# Swapping side chains in a minibinder against an Hpt domain

A histidine on an exposed helix is the signature residue of Hpt domains, which typically use it to relay phosphoryl groups. The target here was an Hpt domain-containing protein from Paucidesulfovibrio, faced by a helical minibinder of 67 residues. All structures were computer models, and their effects on binding were predicted, not measured.

Target sequence: MGQRVDFDPDALMQNLEYDRELLCELLQAYVEDAPIRLAALTSSVENDEPGGVVTAAHSLKGMSSVIRVNGLEQQALELEMAGRDGDMDKIRTLFSTFQHDLERVLVQAREYLATN

Starting binder: SEEELRELIEEFRFEYNVLVQFLKRFEEKGLSPEAREILLDLIKFVRDSMTPEEFEMFMERVEKEAQ

Folding the sequences together gives this model.
Amino acid sequence: MGQRVDFDPDALMQNLEYDRELLCELLQAYVEDAPIRLAALTSSVENDEPGGVVTAAHSLKGMSSVIRVNGLEQQALELEMAGRDGDMDKIRTLFSTFQHDLERVLVQAREYLATN
Amino acid sequence: SEEELRELIEEFRFEYNVLVQFLKRFEEKGLSPEAREILLDLIKFVRDSMTPEEFEMFMERVEKEAQ
Repeated sequence: MGQRVDFDPDALMQNLEYDRELLCELLQAYVEDAPIRLAALTSSVENDEPGGVVTAAHSLKGMSSVIRVNGLEQQALELEMAGRDGDMDKIRTLFSTFQHDLERVLVQAREYLATN
Repeated sequence: SEEELRELIEEFRFEYNVLVQFLKRFEEKGLSPEAREILLDLIKFVRDSMTPEEFEMFMERVEKEAQ
């Protein structure tokens, strides 16, 4: 609980060789699509649909990797694996933290876009 | 199979949009080694997420849109 998951734009800029245009296009795509995938994940968790958890978590894992948020990527992987196991109790445990951390990262990404 | 492609793009909307933008930049003025790594990671992710036939259709549309 003491470890935060944050979006780090300086780390991502190193990966993009300080190309602000590409970074902003990447982040714009992320802030547009990640909420949609989170809503799909949330619905699957609420409806006890482990197959939907696999699909949504797999997508969110890819997005998290691209913006280099390793904490979200790891959490999405764990959700994906729990979904493949059909383990809804484990999914619910993992989901609470994932939702909170993803929403924090979205705020940080949107703040970056608003000032750049 | 236009409907299949449309559904595939919607399922991978994020990846589609990012791939199009990175490929446009690559063709326009190239990519840094770090940006190229991101592009390659994304292509690998997409390839691993679908059948080879789906991947071919998906990437053909990405490449067309990037032009």

Each round altered the reference, meaning the best binder so far, and was judged against it.

## Round 1: p.Ile38Pro

When p.Ile38Pro was introduced into the starting binder, predicted binding declined sharply. Ile38, in the third helix, had grazed target Leu12, Leu16, Val66 and Arg68; proline rested on Arg68. Other contacts shifted, and the binder's Glu10, Phe14 and Glu34 each lost a partner. Proline lacks a backbone amide hydrogen and probably distorted the helix.

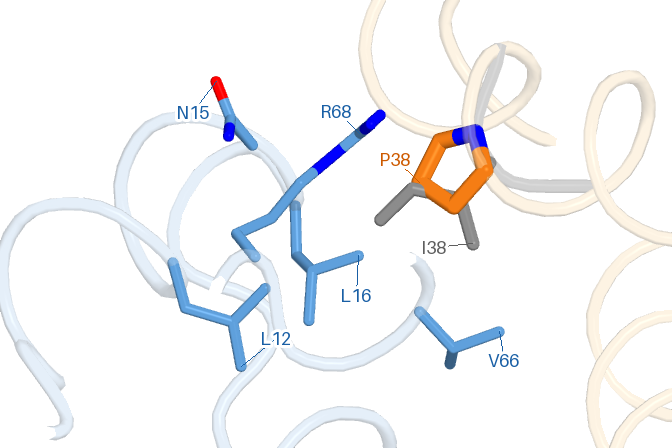
The p.Ile38Pro swap near target Leu12, Leu16, Val66 and Arg68, with the old side chain gray, the new one orange and target residues blue. Dashes in these pictures mark polar contacts in a single prediction; the description keeps to bonds found in a majority of the models.

## Round 2: p.Phe45Glu

The binder was changed by p.Phe45Glu, and weaker predicted binding followed. Phe45, also in the third helix, had lain against target His58 and Gly62. Glutamate hydrogen-bonded to His58 but left Gly62, while binder Asp41 lost its salt bridge to target Arg68 and binder Ser49 its hydrogen bond to His58. A flat ring probably covered the surface beside the glycine better.

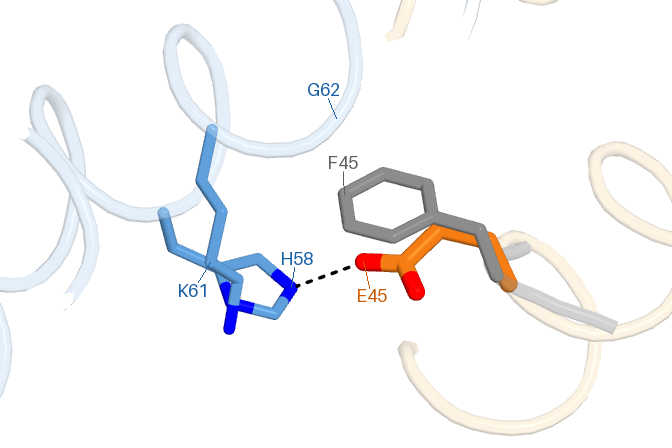
The p.Phe45Glu swap beside target His58, Lys61 and Gly62.

## Round 3: p.Pro33Ala and p.Phe45Lys

The variant with p.Pro33Ala and p.Phe45Lys was predicted to destabilize binding. Alanine, like proline, only brushed target Glu17. Lysine barely reached target Gly62, and the bonds from binder Asp41 and Ser49 vanished again. With both charges now tried at position 45, loss of the ring was the likelier cause.

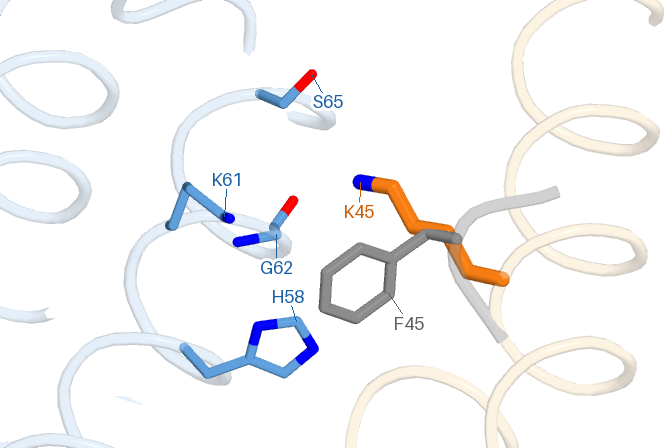
The p.Phe45Lys swap near target His58, Lys61, Gly62 and Ser65.

## Round 4: p.Glu10Arg and p.Ser49Met

With p.Glu10Arg and p.Ser49Met in place, predicted binding fell. Glu10, in the first helix, had made a backbone hydrogen bond with target Arg37; arginine, possibly repelled by the like charge, held no stable contact. Methionine traded Ser49's hydrogen bond to target His58 for a glancing touch, and binder Phe45 left target Gly62. Either swap could have been responsible.

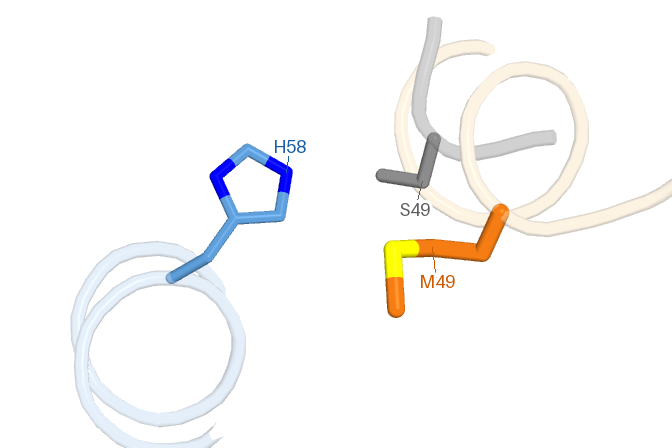
The p.Ser49Met swap beside target His58.

## Round 5: p.Ser32Gln and p.Ile38Leu

The swaps p.Ser32Gln and p.Ile38Leu impaired predicted binding. Loop residue 32 stayed against target Glu17, while Leu38 settled on target Arg68 in place of isoleucine's light, scattered contacts. These small differences did not clearly explain the decline.

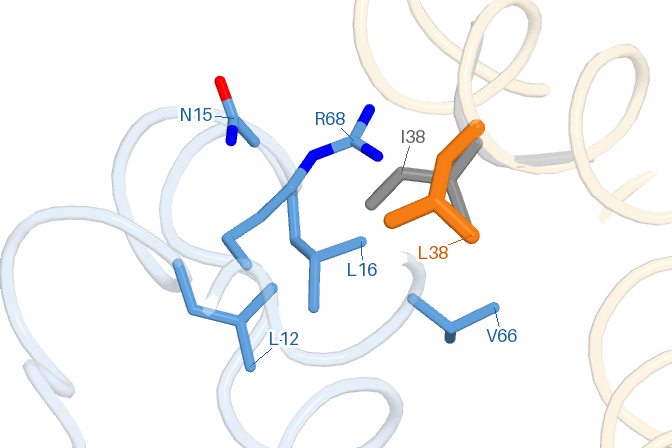
The p.Ile38Leu swap near target Leu12, Leu16, Val66 and Arg68.

## Round 6: p.Leu31Val and p.Pro33Tyr

Next came p.Leu31Val with p.Pro33Tyr, and the computed verdict was weaker binding. Valine skimmed target Leu22 as leucine had, and tyrosine lost proline's faint contact with target Glu17. So little changed at the interface that the cause may have lain in the binder's loop and the start of its third helix.

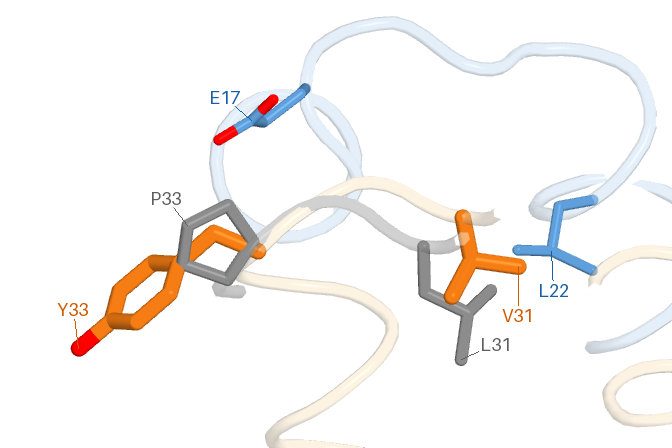
The p.Leu31Val and p.Pro33Tyr swaps near target Glu17 and Leu22.

## Round 7: p.Ser32Gly and p.Glu34Asp

When p.Ser32Gly and p.Glu34Asp were introduced, predicted binding held roughly steady. Glycine replaced serine's packing on target Glu17 with a backbone hydrogen bond, aspartate stayed against target Asn15, and binder Ala35 gained target Leu16. This edge seemed to tolerate the smaller pair, but the starting binder remained the reference.

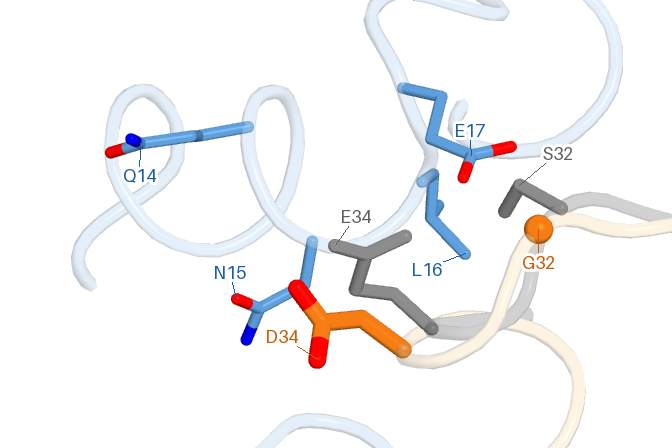
The p.Ser32Gly and p.Glu34Asp swaps near target Asn15, Leu16 and Glu17.

## Round 8: p.Leu42Thr and p.Ser49Asp

The binder received p.Leu42Thr and p.Ser49Asp, and predicted binding was enhanced. Threonine, like leucine, only grazed target Val66. Aspartate kept the hydrogen bond to target His58 and added packing against it, while binder Ser32 gained target Leu16. A carboxylate is a natural partner for histidine, though neither swap was tested alone. Both entered the reference.

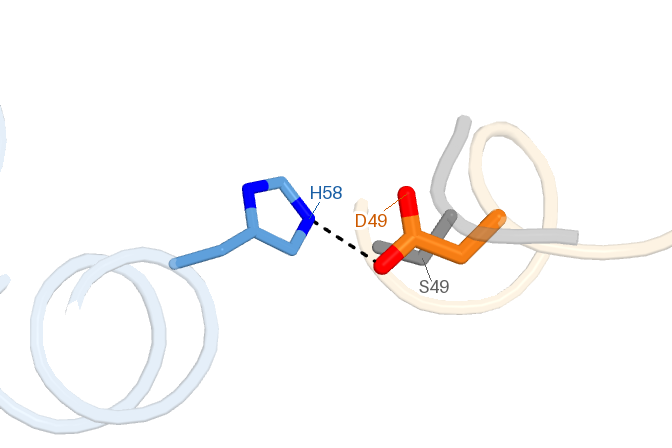
The p.Ser49Asp swap beside target His58.

## Round 9: p.Glu10Gln and p.Phe14Thr

The pairing of p.Glu10Gln and p.Phe14Thr was predicted to be strongly destabilizing for binding. Gln10 preserved the backbone bond to target Arg37. Phe14, in the second helix, had nestled among target Leu26, Ala29, Tyr30, Asp33, Met63 and Val66. Threonine hydrogen-bonded to Asp33 but no longer reached Leu26, Tyr30 or Val66, probably leaving this largely hydrophobic pocket underfilled.

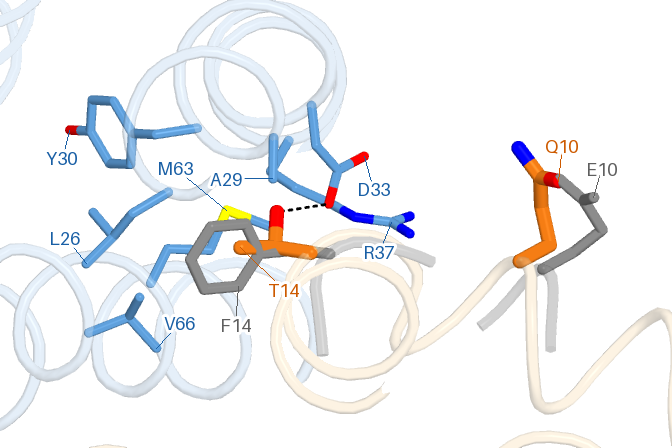
The p.Glu10Gln and p.Phe14Thr swaps with target Leu26, Tyr30, Asp33, Arg37, Met63 and Val66.

## Round 10: p.Thr42Leu and p.Asp49Asn

Once p.Thr42Leu and p.Asp49Asn were introduced, modelled binding weakened. The restored leucine pressed on target Val66, asparagine kept aspartate's contacts with target His58, and binder Ser32 lost target Leu16. The missing charge may have mattered, but its effect could not be separated from that of position 42.

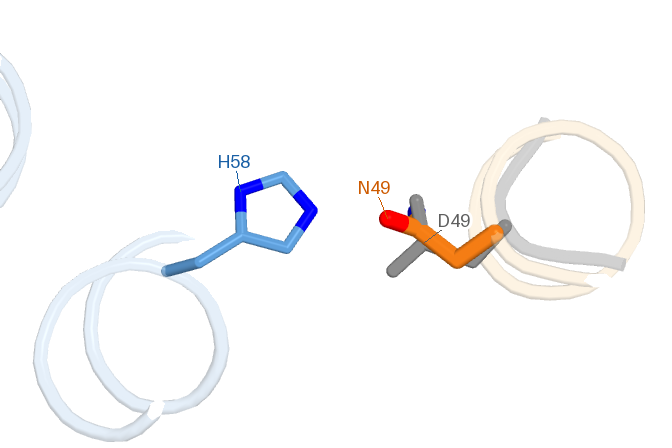
The p.Asp49Asn swap beside target His58.

## Round 11: p.Glu34Leu and p.Asp49Gly

The binder was altered by p.Glu34Leu and p.Asp49Gly, with a large predicted loss of binding. In the reference, Glu34 touched target Asn15 and formed a salt bridge with Arg68; leucine merely brushed Leu16. Glycine let go of target His58, and binder Glu11 lost its backbone bond to target Arg37. The third helix had apparently lost polar anchors at both ends.

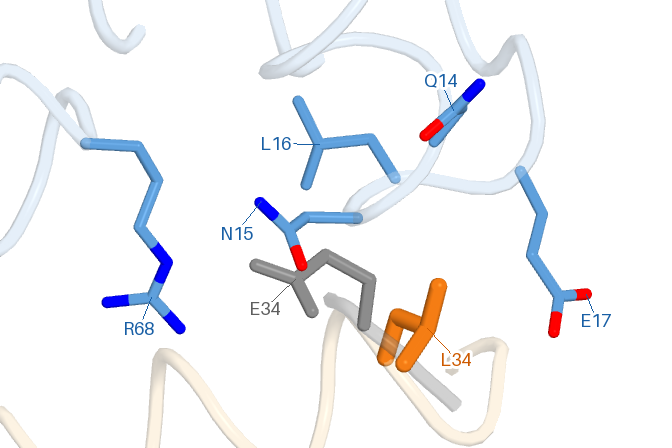
The p.Glu34Leu swap near target Asn15, Leu16 and Arg68.

## Round 12: p.Asp41Glu

The single swap p.Asp41Glu was predicted to stabilize binding. Both acids formed a salt bridge with target Arg68, so the contacts alone did not explain the gain. Glutamate's longer reach or greater preference for helices may have helped. It joined the reference.

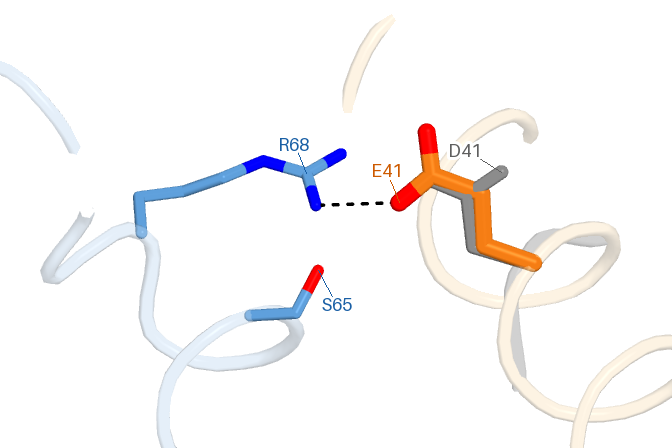
The p.Asp41Glu swap near target Ser65 and Arg68.

## Round 13: p.Glu34Tyr and p.Glu41Gln

When p.Glu34Tyr and p.Glu41Gln were introduced, predicted binding improved, and both were carried forward. The salt bridges to target Arg68 disappeared, but tyrosine packed and hydrogen-bonded against it while still covering target Asn15 and Leu16. Glutamine hydrogen-bonded to target Ser65 and Arg68. Together, a ring and neutral polar groups seemed to suit this partly hydrophobic patch better than the acids had.

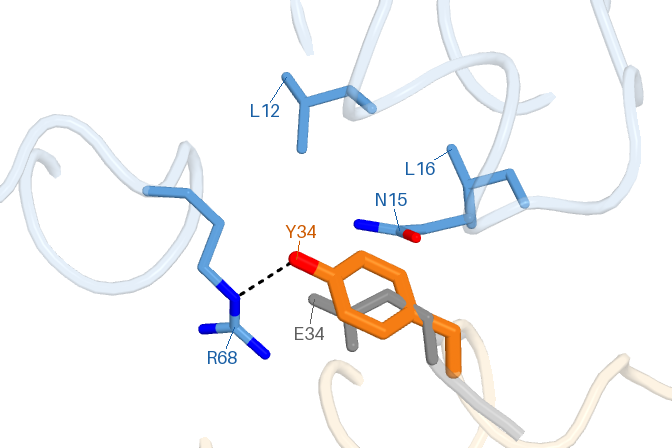
The p.Glu34Tyr swap among target Leu12, Asn15, Leu16 and Arg68.

## Round 14: p.Phe14Asp

The binder was changed by p.Phe14Asp, and predicted binding was severely impaired. The model adopted a different pose, with aspartate hydrogen-bonded to target His58 and out of phenylalanine's pocket. Burying a charge among hydrophobic residues, near target Asp33, would be costly, and the shift suggested that Phe14 had anchored the binder.

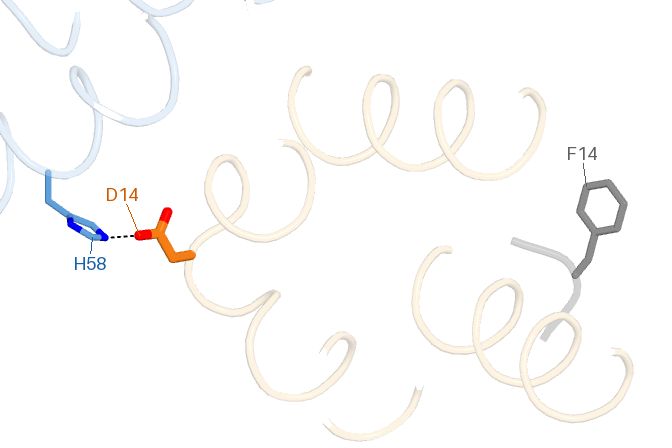
The p.Phe14Asp swap and target His58, with the old binder overlaid on the new pose.

## Round 15: p.Tyr34Asp and p.Arg47Lys

For p.Tyr34Asp with p.Arg47Lys, the prediction was weaker binding. Neither residue at position 47 held the target. Aspartate kept target Asn15 but lost Leu16 and Arg68, although binder Ser32 gained a hydrogen bond to the Asn15 backbone. Aspartate had been tolerated in round 7, but here it replaced a ring that probably contributed more.

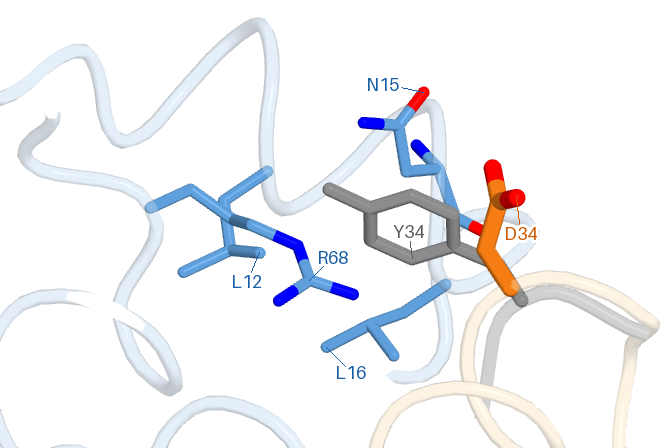
The p.Tyr34Asp swap near target Asn15, Leu16 and Arg68.

## Round 16: p.Tyr34Leu and p.Ile38Met

When p.Tyr34Leu and p.Ile38Met entered the reference, predicted binding dropped steeply. Leucine retained only target Asn15, and methionine concentrated isoleucine's light contacts on target Val66. Binder Ser32 again bonded to the Asn15 backbone, while binder Gln41 lost target Ser65. Hydrophobicity alone seemed a poor substitute for tyrosine, though methionine may have shared the blame.

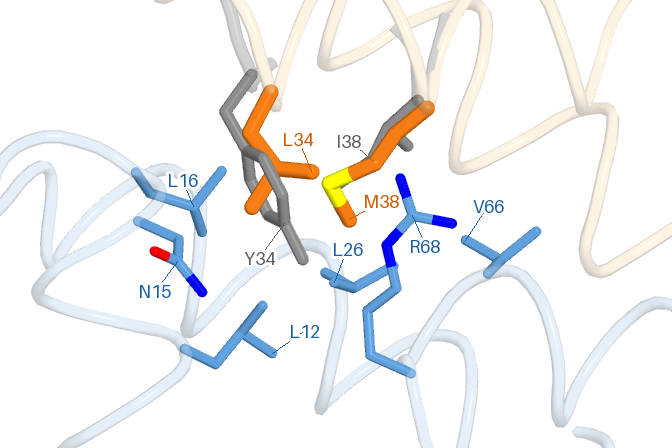
The p.Tyr34Leu and p.Ile38Met swaps near target Asn15, Leu16, Val66 and Arg68.

## What the target wanted from a binder

The best design came from round 13 and carried Tyr34, Gln41, Thr42 and Asp49. It had a confidently modelled interface and was predicted to bind far better than the start.

Final binder: SEEELRELIEEFRFEYNVLVQFLKRFEEKGLSPYAREILLQTIKFVRDDMTPEEFEMFMERVEKEAQ

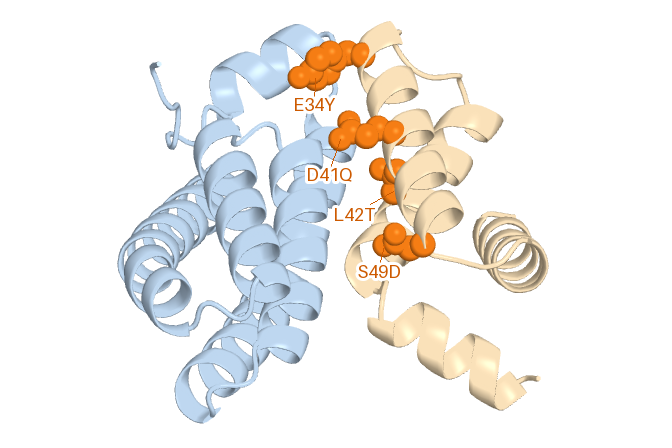
The whole final complex, with the target pale blue, the binder pale orange and side chains differing from the start as orange spheres.

The predictions favored aromatic rings at binder position 14, in the pocket around target Tyr30 and Met63, and at 45, over target His58 and Gly62. Around target Arg68, they favored Tyr34 with Gln41, combining packing and hydrogen bonds. At target His58, they favored a short acid at position 49, in company with Thr42. Binder Val18, Phe22 and Arg25 were never varied, but supplied packing on target Leu26 and Leu22 and salt bridges to Asp19 and Glu21.

The predictions argued against small polar or charged residues at binder position 14, either charge at 45, and proline at 38. Leucine at 34 and methionine or glycine at 49 also looked best avoided, although each was seen only alongside another swap.